The target was the hemerythrin-like domain-containing protein of Aquisalimonas sp. 2447.

Target sequence: MADLTDKMRLERCRIIRLLDLQLGSRPGTSEWNDGLNQLERIVERQFAREDDLVLGARCAPNGQGYVRDLYTQVAELRGRVPRLFSEARASNPDMAFMGYLRLSVTLRRWADFLERGI

Starting minibinder sequence: MSEEELFEEKQELYDAIDDLIKALSEFFEEVAEREREEGEEDEEKADKRFDVIKKGFEKIRKAVSSGDGSVDDLKKIMKEFLKDVLEVI

Predicted starting complex, target first:
């Protein structure tokens, strides 16, 4: 059964939905930062699940080599994310918004790569 | 066009969007410095910039997501977006 993979896909959809909902607040406000905190916790949990999946594939003989290759391709995108969350928390509203746009593009690319790889 | 060719084209569109955002970020660093130095911080202007950028970026994002936009179509949308942003600076 692929219950974990289904949960991971649902969480990716939730992350994309939360990116859209973030724009219901103004950059640089406490509501904006609260939304980013929620989003960051969900994203970090999802990345940890991905790390567990990749570790399991590396430990299996003739395991899921495509899983390792796919997540290697998204590793650079994931590496950007912590800094982009920090940038989206900038006190200047324009800079916070620019950080958010970069975060949004990066997370959407990450989701696209994972959906394609299936 | 194959699914892989469509995916690769979509990644090229994302690269163009990343370049646009990077350029805007550099520009807004200069705007923020100017406003701080001149004491011209204005929440109403910042709110207007947010609304213009939000609307323009949604058009860009939808053009990429639809998958039937050409690179030329996206460039046109991005040029209009930049024009709109510059009018509210």
């Amino acid at each position: 059964m692929a219950d974990l993979t289904d949960k991971m896909r649902l969480e990716r959809c939730r992350i994309i939905r939360l990116l859209d909902l973030q724009l219901g607040s103004r950059p640089g406000t406490s509501e904006w930062n609260d939304g980013l905190n929620q989003l960051e916790r969900i994203v970090e949990r999802q990345f940890a699940r991905e790390d567990d999946l990749v570790l399991g594939a590396r430990c299996a003989p003739n395991g899921q080599g495509y899983v390792r290759d796919l997540y290697t391709q998204v590793a650079e995108l994931r590496g950007r994310v912590p800094r982009l969350f920090s940038e989206a928390r900038a006190s200047n509203p324009d800079m916070a918004f620019m950080g958010y746009l970069r975060l949004s593009v990066t997370l959407r690319r990450w989701a696209d790569f994972l959906e394609r790889g299936i | 066009m194959s699914e892989e060719e469509l995916f690769e084209e979509k990644q090229e569109l994302y690269d163009a969007i990343d370049d646009l955002i990077k350029a805007l970020s550099e520009f807004f660093e200069e705007v923020a410095e100017r406003e701080r130095e001149e004491g011209e911080e204005d929440e109403e202007k910042a709110d207007k910039r947010f609304d213009v950028i939000k609307k323009g970026f949604e058009k860009i994002r939808k053009a990429v997501s639809s998958g039937d936009g050409s690179v030329d179509d996206l460039k046109k949308i991005m040029k209009e977006f930049l024009k709109d942003v510059l009018e509210v600076i």

Every structure and effect on binding described here came from computation, not from experiment.

## Candidate 1: F7W/A46Q

For F7W/A46Q, predicted binding improved over the starting design. In the binder's first helix, Trp7 lay against target Asp112, Phe113 and Arg116, as phenylalanine had, but with a broader ring. In the second helix, Ala46 had made no lasting contact, whereas Gln46 hydrogen-bonded to target Arg26 and touched Pro93. Binder Asp47 also gained a salt bridge to that arginine. Either replacement could have supplied the benefit, and both passed into the new parent.

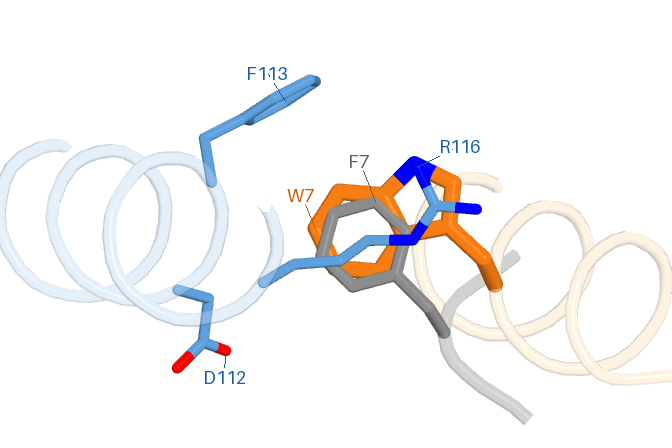
F7W is shown with the old side chain in gray, the new one in orange, and target Asp112, Phe113 and Arg116 in blue. Each close-up shows one of several predicted models, with close polar atoms joined by dashes; only those that persist from model to model count as bonds in the text.

## Candidate 2: I21P/R49N

I21P/R49N was predicted to disfavor complex formation strongly. Binder Ile21 had rested against target Leu101 and Arg102, and Arg49 had paired with target Asp94. The variant could not be placed reliably on the target, so its contacts were unknown. Proline lacks a backbone amide hydrogen and plausibly disrupted the first helix. The parent was retained.

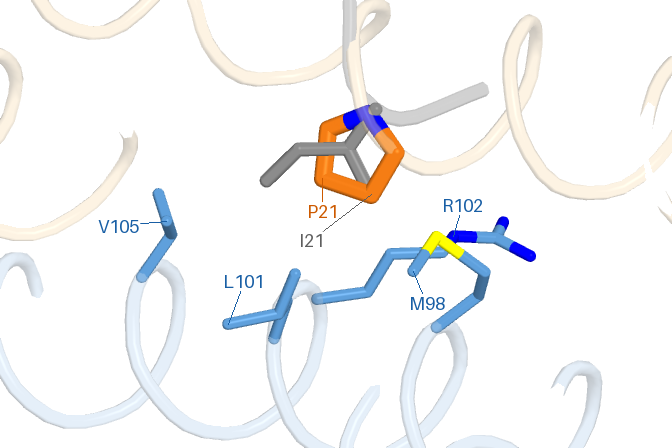
I21P is shown near target Met98, Leu101, Arg102 and Val105.

## Candidate 3: S25T/F28W

The S25T/F28W variant was predicted to bind more strongly than the parent. Binder Ser25 and Phe28 had both touched target Met98; Thr25 and Trp28 kept that contact and extended to Met95. Trp28 also lay against target Asp94 and hydrogen-bonded to it, while binder Arg49 lost its salt bridge there. Added nonpolar surface probably suited the methionines, and the indole offered a donor that phenylalanine lacks. The pair, whose separate effects were unresolved, was carried forward as the new parent.

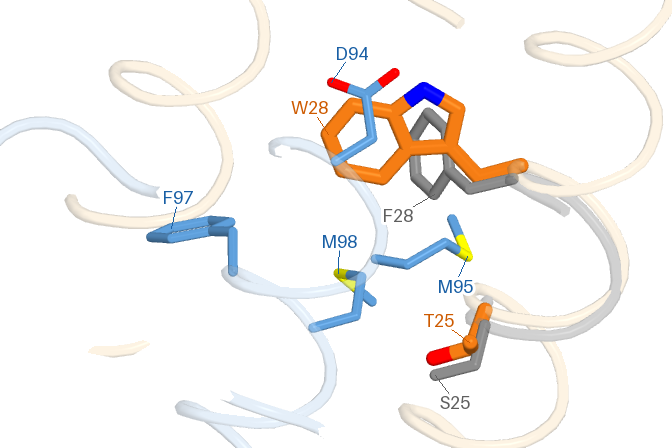
S25T and F28W are shown beside target Asp94, Met95, Phe97 and Met98.

## Candidate 4: D18E/D47L

In this binder, D18E/D47L sharply reduced predicted binding. Binder Asp18 had formed a salt bridge with target Arg102; the longer Glu18 paired with Arg80 and Arg109 instead. Leu47 still touched target Arg26 but could not offer the charge of aspartate, and binder Gln46 lost its hydrogen bond to that arginine. The new salt bridges evidently did not compensate, and neither replacement was kept.

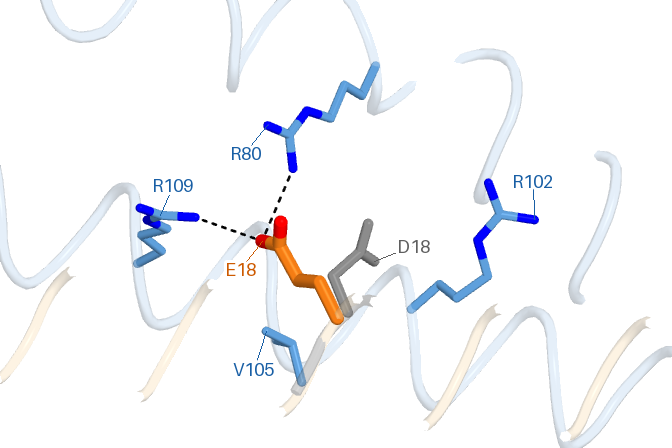
D18E is shown among target Arg80, Arg102, Val105 and Arg109.

## Candidate 5: Y14F/D73E

With Y14F/D73E, computed binding fell far below that of the parent. Binder Tyr14, in the first helix, had contacted target Val105, Arg109 and Asp112 and hydrogen-bonded to the aspartate. Phe14, lacking the hydroxyl, touched only Arg109. Position 73, in the binder's third helix, had no persistent target contact with either side chain, making the tyrosine replacement the likelier cause. The parent stood.

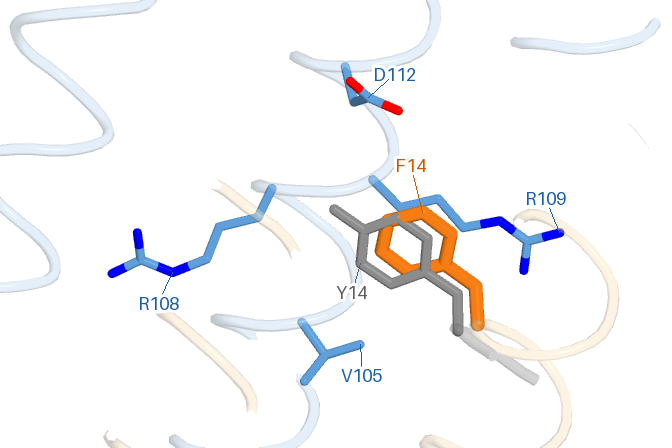
Y14F is shown near target Val105, Arg108, Arg109 and Asp112.

## Candidate 6: E3L/I21L

E3L/I21L likely disfavored complex formation, according to the prediction. Binder position 3 made no stable target contact before or after, and Leu21 met target Leu101 and Arg102 just as isoleucine had. Binder Phe57 lost contact with target Ser104, but other contacts were gained. Different branching may have altered the fit, although the contacts gave no clear explanation. The candidate was set aside.

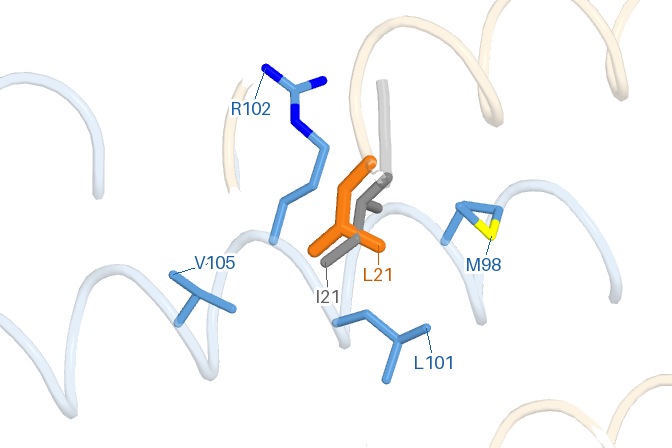
I21L is shown beside target Met98, Leu101, Arg102 and Val105.

## Candidate 7: Y14F/R49H

The Y14F/R49H variant was expected to bind much less strongly than the parent. Binder Phe14 again gave up target Val105 and Asp112, keeping only Arg109. His49 hydrogen-bonded to target Asp94, which the parent's Arg49 no longer engaged, but binder Gln46 lost its own bond to that aspartate. A repeated decline with a different accompanying replacement strengthened the case for Tyr14, and the parent remained.

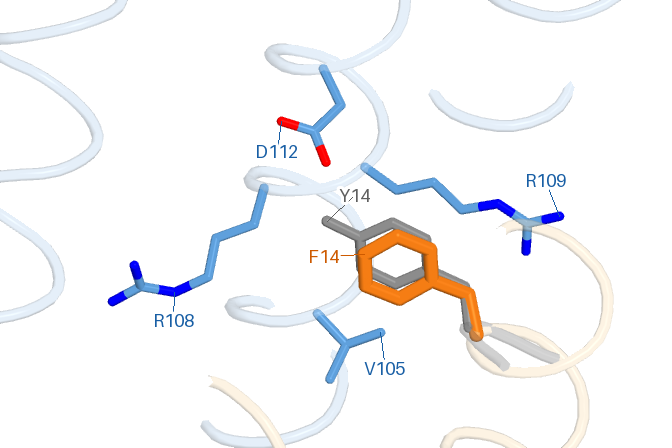
Y14F is shown with target Val105, Arg109 and Asp112.

## Candidate 8: Q11E/M78Q

Q11E/M78Q greatly reduced modelled binding. Binder Gln11 had made side-chain and backbone hydrogen bonds with target Arg109 and rested against Phe113. Glu11 exchanged these for a salt bridge to Arg109. Unlike an amide, a carboxylate cannot donate a hydrogen bond, and it is costly to bury beside an aromatic ring, which may explain the result. Binder position 78 stayed clear of the interface, although an effect on folding remained possible. Neither replacement was adopted.

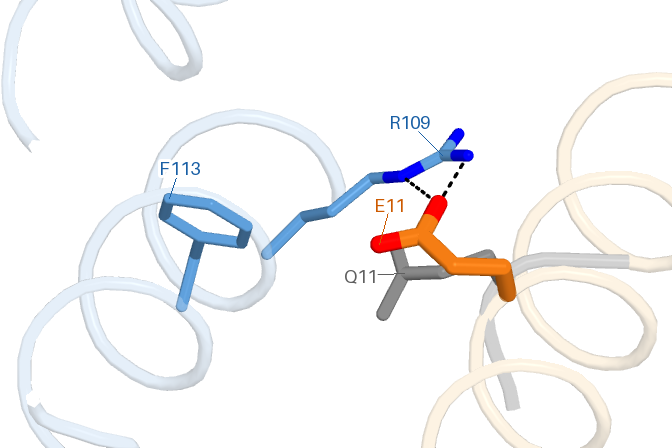
Q11E is shown next to target Arg109 and Phe113.

## Candidate 9: D47L/F50W

For D47L/F50W, predicted binding was essentially unchanged. Binder Leu47 only grazed target Arg26, losing the salt bridge of Asp47. Trp50 preserved the contacts of Phe50 with target Pro27, Pro93 and Phe97 and hydrogen-bonded to Asp94, while binder Trp28 lost its bond to that residue. Gains and losses may have cancelled, or each may have been small. With no clear advantage, the candidate did not displace the parent.

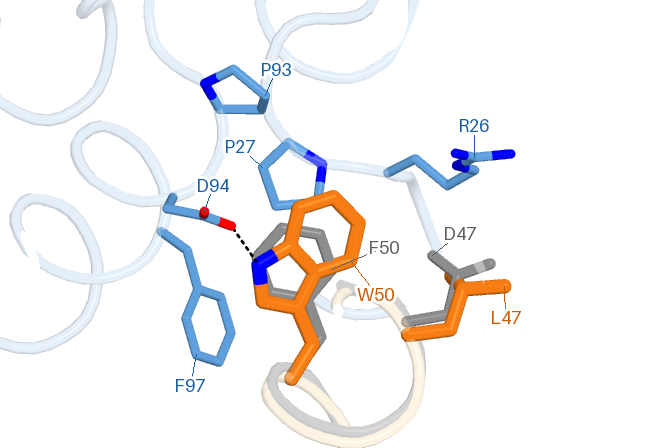
D47L and F50W are shown near target Arg26, Pro27, Pro93, Asp94 and Phe97.

## Candidate 10: E4W/D47L

E4W/D47L was computed to disfavor complex formation. Binder Glu4, near the start of the first helix, had formed a salt bridge with target Arg116, whereas Trp4 found no lasting partner. Leu47 again touched target Arg26 without pairing with its charge. Since D47L had been tolerated alongside F50W, the loss of Glu4 was a plausible contributor. The parent was kept.

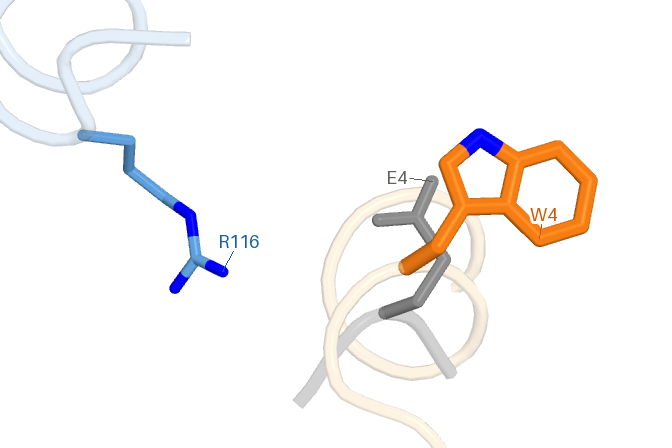
E4W is shown beside target Arg116.

## Candidate 11: Y14Q/F50Y

The Y14Q/F50Y variant was predicted to bind far more weakly than the parent. Binder Gln14, though polar, did not reproduce the tyrosine's hydrogen bond to target Asp112 and touched only Arg109. Tyr50 stayed against target Pro27 and Phe97 but lost Pro93 and Asp94. Both helices thus surrendered contacts, so the decline could not be assigned to one replacement. Both were discarded.

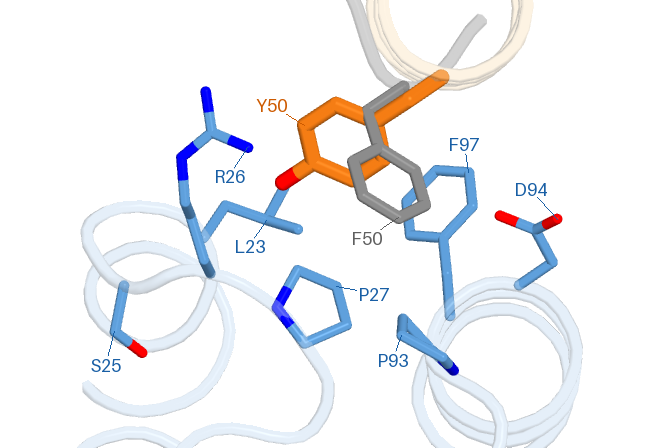
F50Y is shown near target Arg26, Pro27, Pro93, Asp94 and Phe97.

## Candidate 12: W7N/F50W

In this binder, W7N/F50W lowered predicted binding. The small Asn7 merely brushed target Arg116, abandoning the surface that Trp7 had covered across Asp112 and Phe113. Binder Trp50 again hydrogen-bonded to target Asp94, apparently at the expense of Trp28. Because F50W had appeared in a neutral candidate, the missing ring at position 7 was the more probable cause. The parent was unchanged.

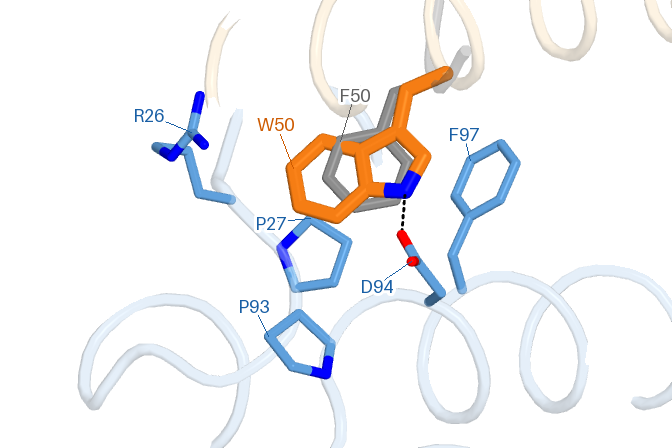
F50W is shown among target Arg26, Pro27, Pro93, Asp94 and Phe97.

## Candidate 13: Y14F/D18E

With Y14F/D18E, modelled binding weakened relative to the parent. Binder Phe14 touched target Arg109 and Asp112 but lacked the hydrogen bond. Glu18 again left target Arg102 for Arg80 and Arg109, and it now touched Val105, which the ring had vacated. That may have softened the loss, which was smaller than in the earlier candidates carrying either replacement. The pair was not taken forward.

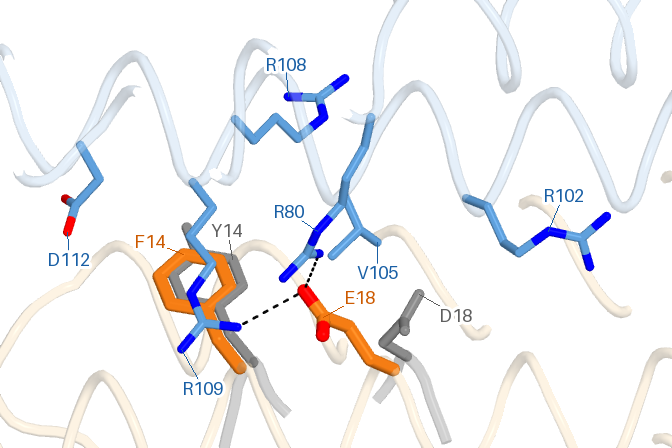
Y14F and D18E are shown near target Arg80, Arg102, Val105, Arg109 and Asp112.

## Candidate 14: E4N/Q11F

E4N/Q11F was expected to disfavor complex formation severely. Binder Asn4 reduced the salt bridge with target Arg116 to a hydrogen bond. Phe11 lay against target Arg109 and Phe113 but lost the hydrogen bonds of glutamine, and binder Lys10 lost its salt bridge to target Asp112. Nonpolar contact appeared a poor substitute for this polar network, and the parent was retained.

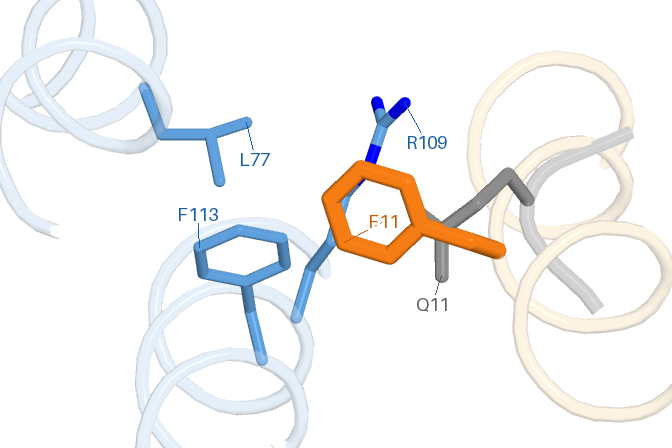
Q11F is shown beside target Leu77, Arg109 and Phe113.

## Candidate 15: I21V/Q46Y

The I21V/Q46Y variant bound much less strongly than the parent in the prediction. Binder Val21, a carbon shorter than isoleucine, kept target Arg102 but no longer reached Leu101. Tyr46 rested against target Pro93 and Asp94 in place of the hydrogen bonds from Gln46 to Arg26 and Asp94. Either the looser hydrophobic fit or the lost polar link could have been responsible, and neither replacement was kept.

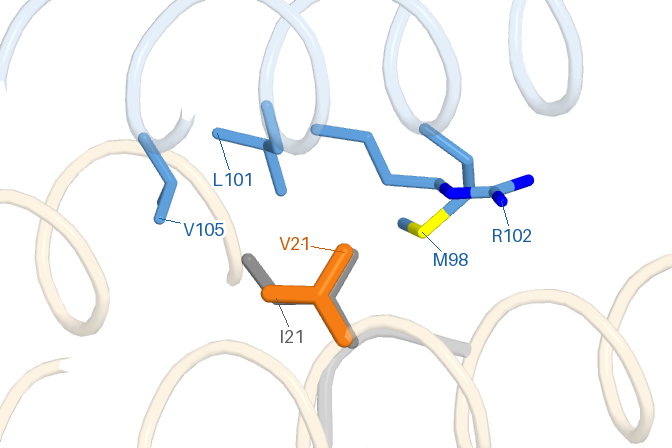
I21V is shown near target Met98, Leu101, Arg102 and Val105.

## Candidate 16: Y14H/K22Q

Y14H/K22Q reduced computed binding. Binder His14 preserved the hydrogen bond to target Asp112 and the contact with Arg109, but lost Val105. Gln22 removed the like charge that Lys22 had held near target Arg102, along with most of their contact. The decline suggested that a donor alone could not replace tyrosine, although K22Q may have contributed. The parent stood.

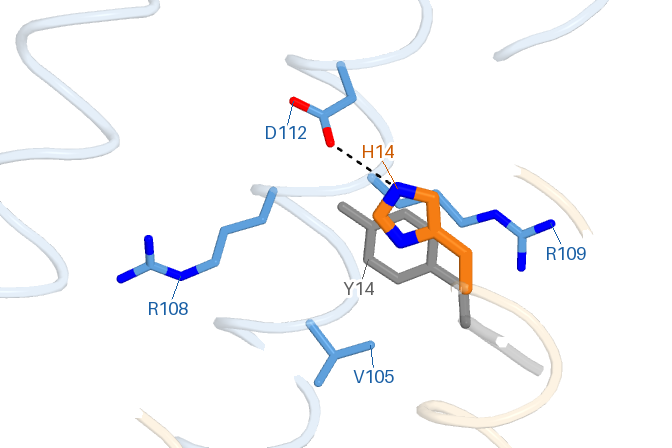
Y14H is shown with target Val105, Arg108, Arg109 and Asp112.

## The resulting design

Candidate 3, carrying F7W/S25T/F28W/A46Q, was the best overall. Its predicted binding far exceeded that of the starting design, and its interface was modelled with confidence.

Final sequence: MSEEELWEEKQELYDAIDDLIKALTEFWEEVAEREREEGEEDEEKQDKRFDVIKKGFEKIRKAVSSGDGSVDDLKKIMKEFLKDVLEVI

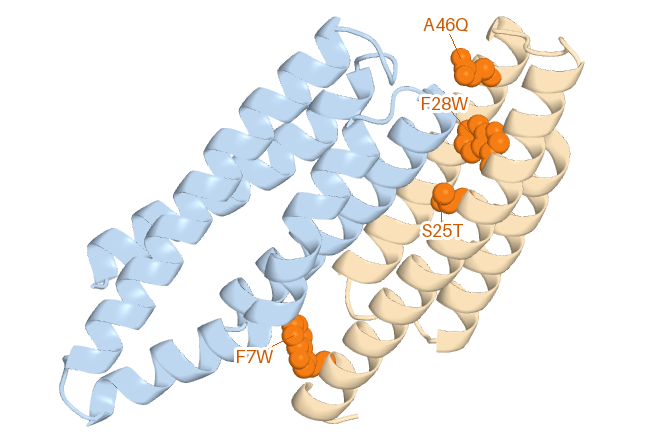
The final complex is shown with the target in pale blue, the binder in pale orange, and side chains that differ from the start as orange spheres.

Along the binder's first helix, the predictions favored a large aromatic at position 7 against target Phe113, an amide at 11 beside Arg109, and tyrosine at 14, which both covered Val105 and hydrogen-bonded to Asp112. They preferred isoleucine at 21 against target Leu101, and threonine at 25 with tryptophan at 28 over Met95 and Met98. On the second helix, they favored glutamine at 46 between target Arg26 and Asp94, with phenylalanine or perhaps tryptophan at 50 against Pro27, Pro93 and Phe97. Binder Glu4 and Asp18 complemented target Arg116 and Arg102, while the need for an acid at 47 was less certain.

Because replacements came in pairs, these preferences remained inferences. The predictions argued against proline within the first helix, smaller side chains at 7 or 21, any tested substitute for Tyr14, and trading well-placed hydrogen bonds for extra charge or nonpolar bulk.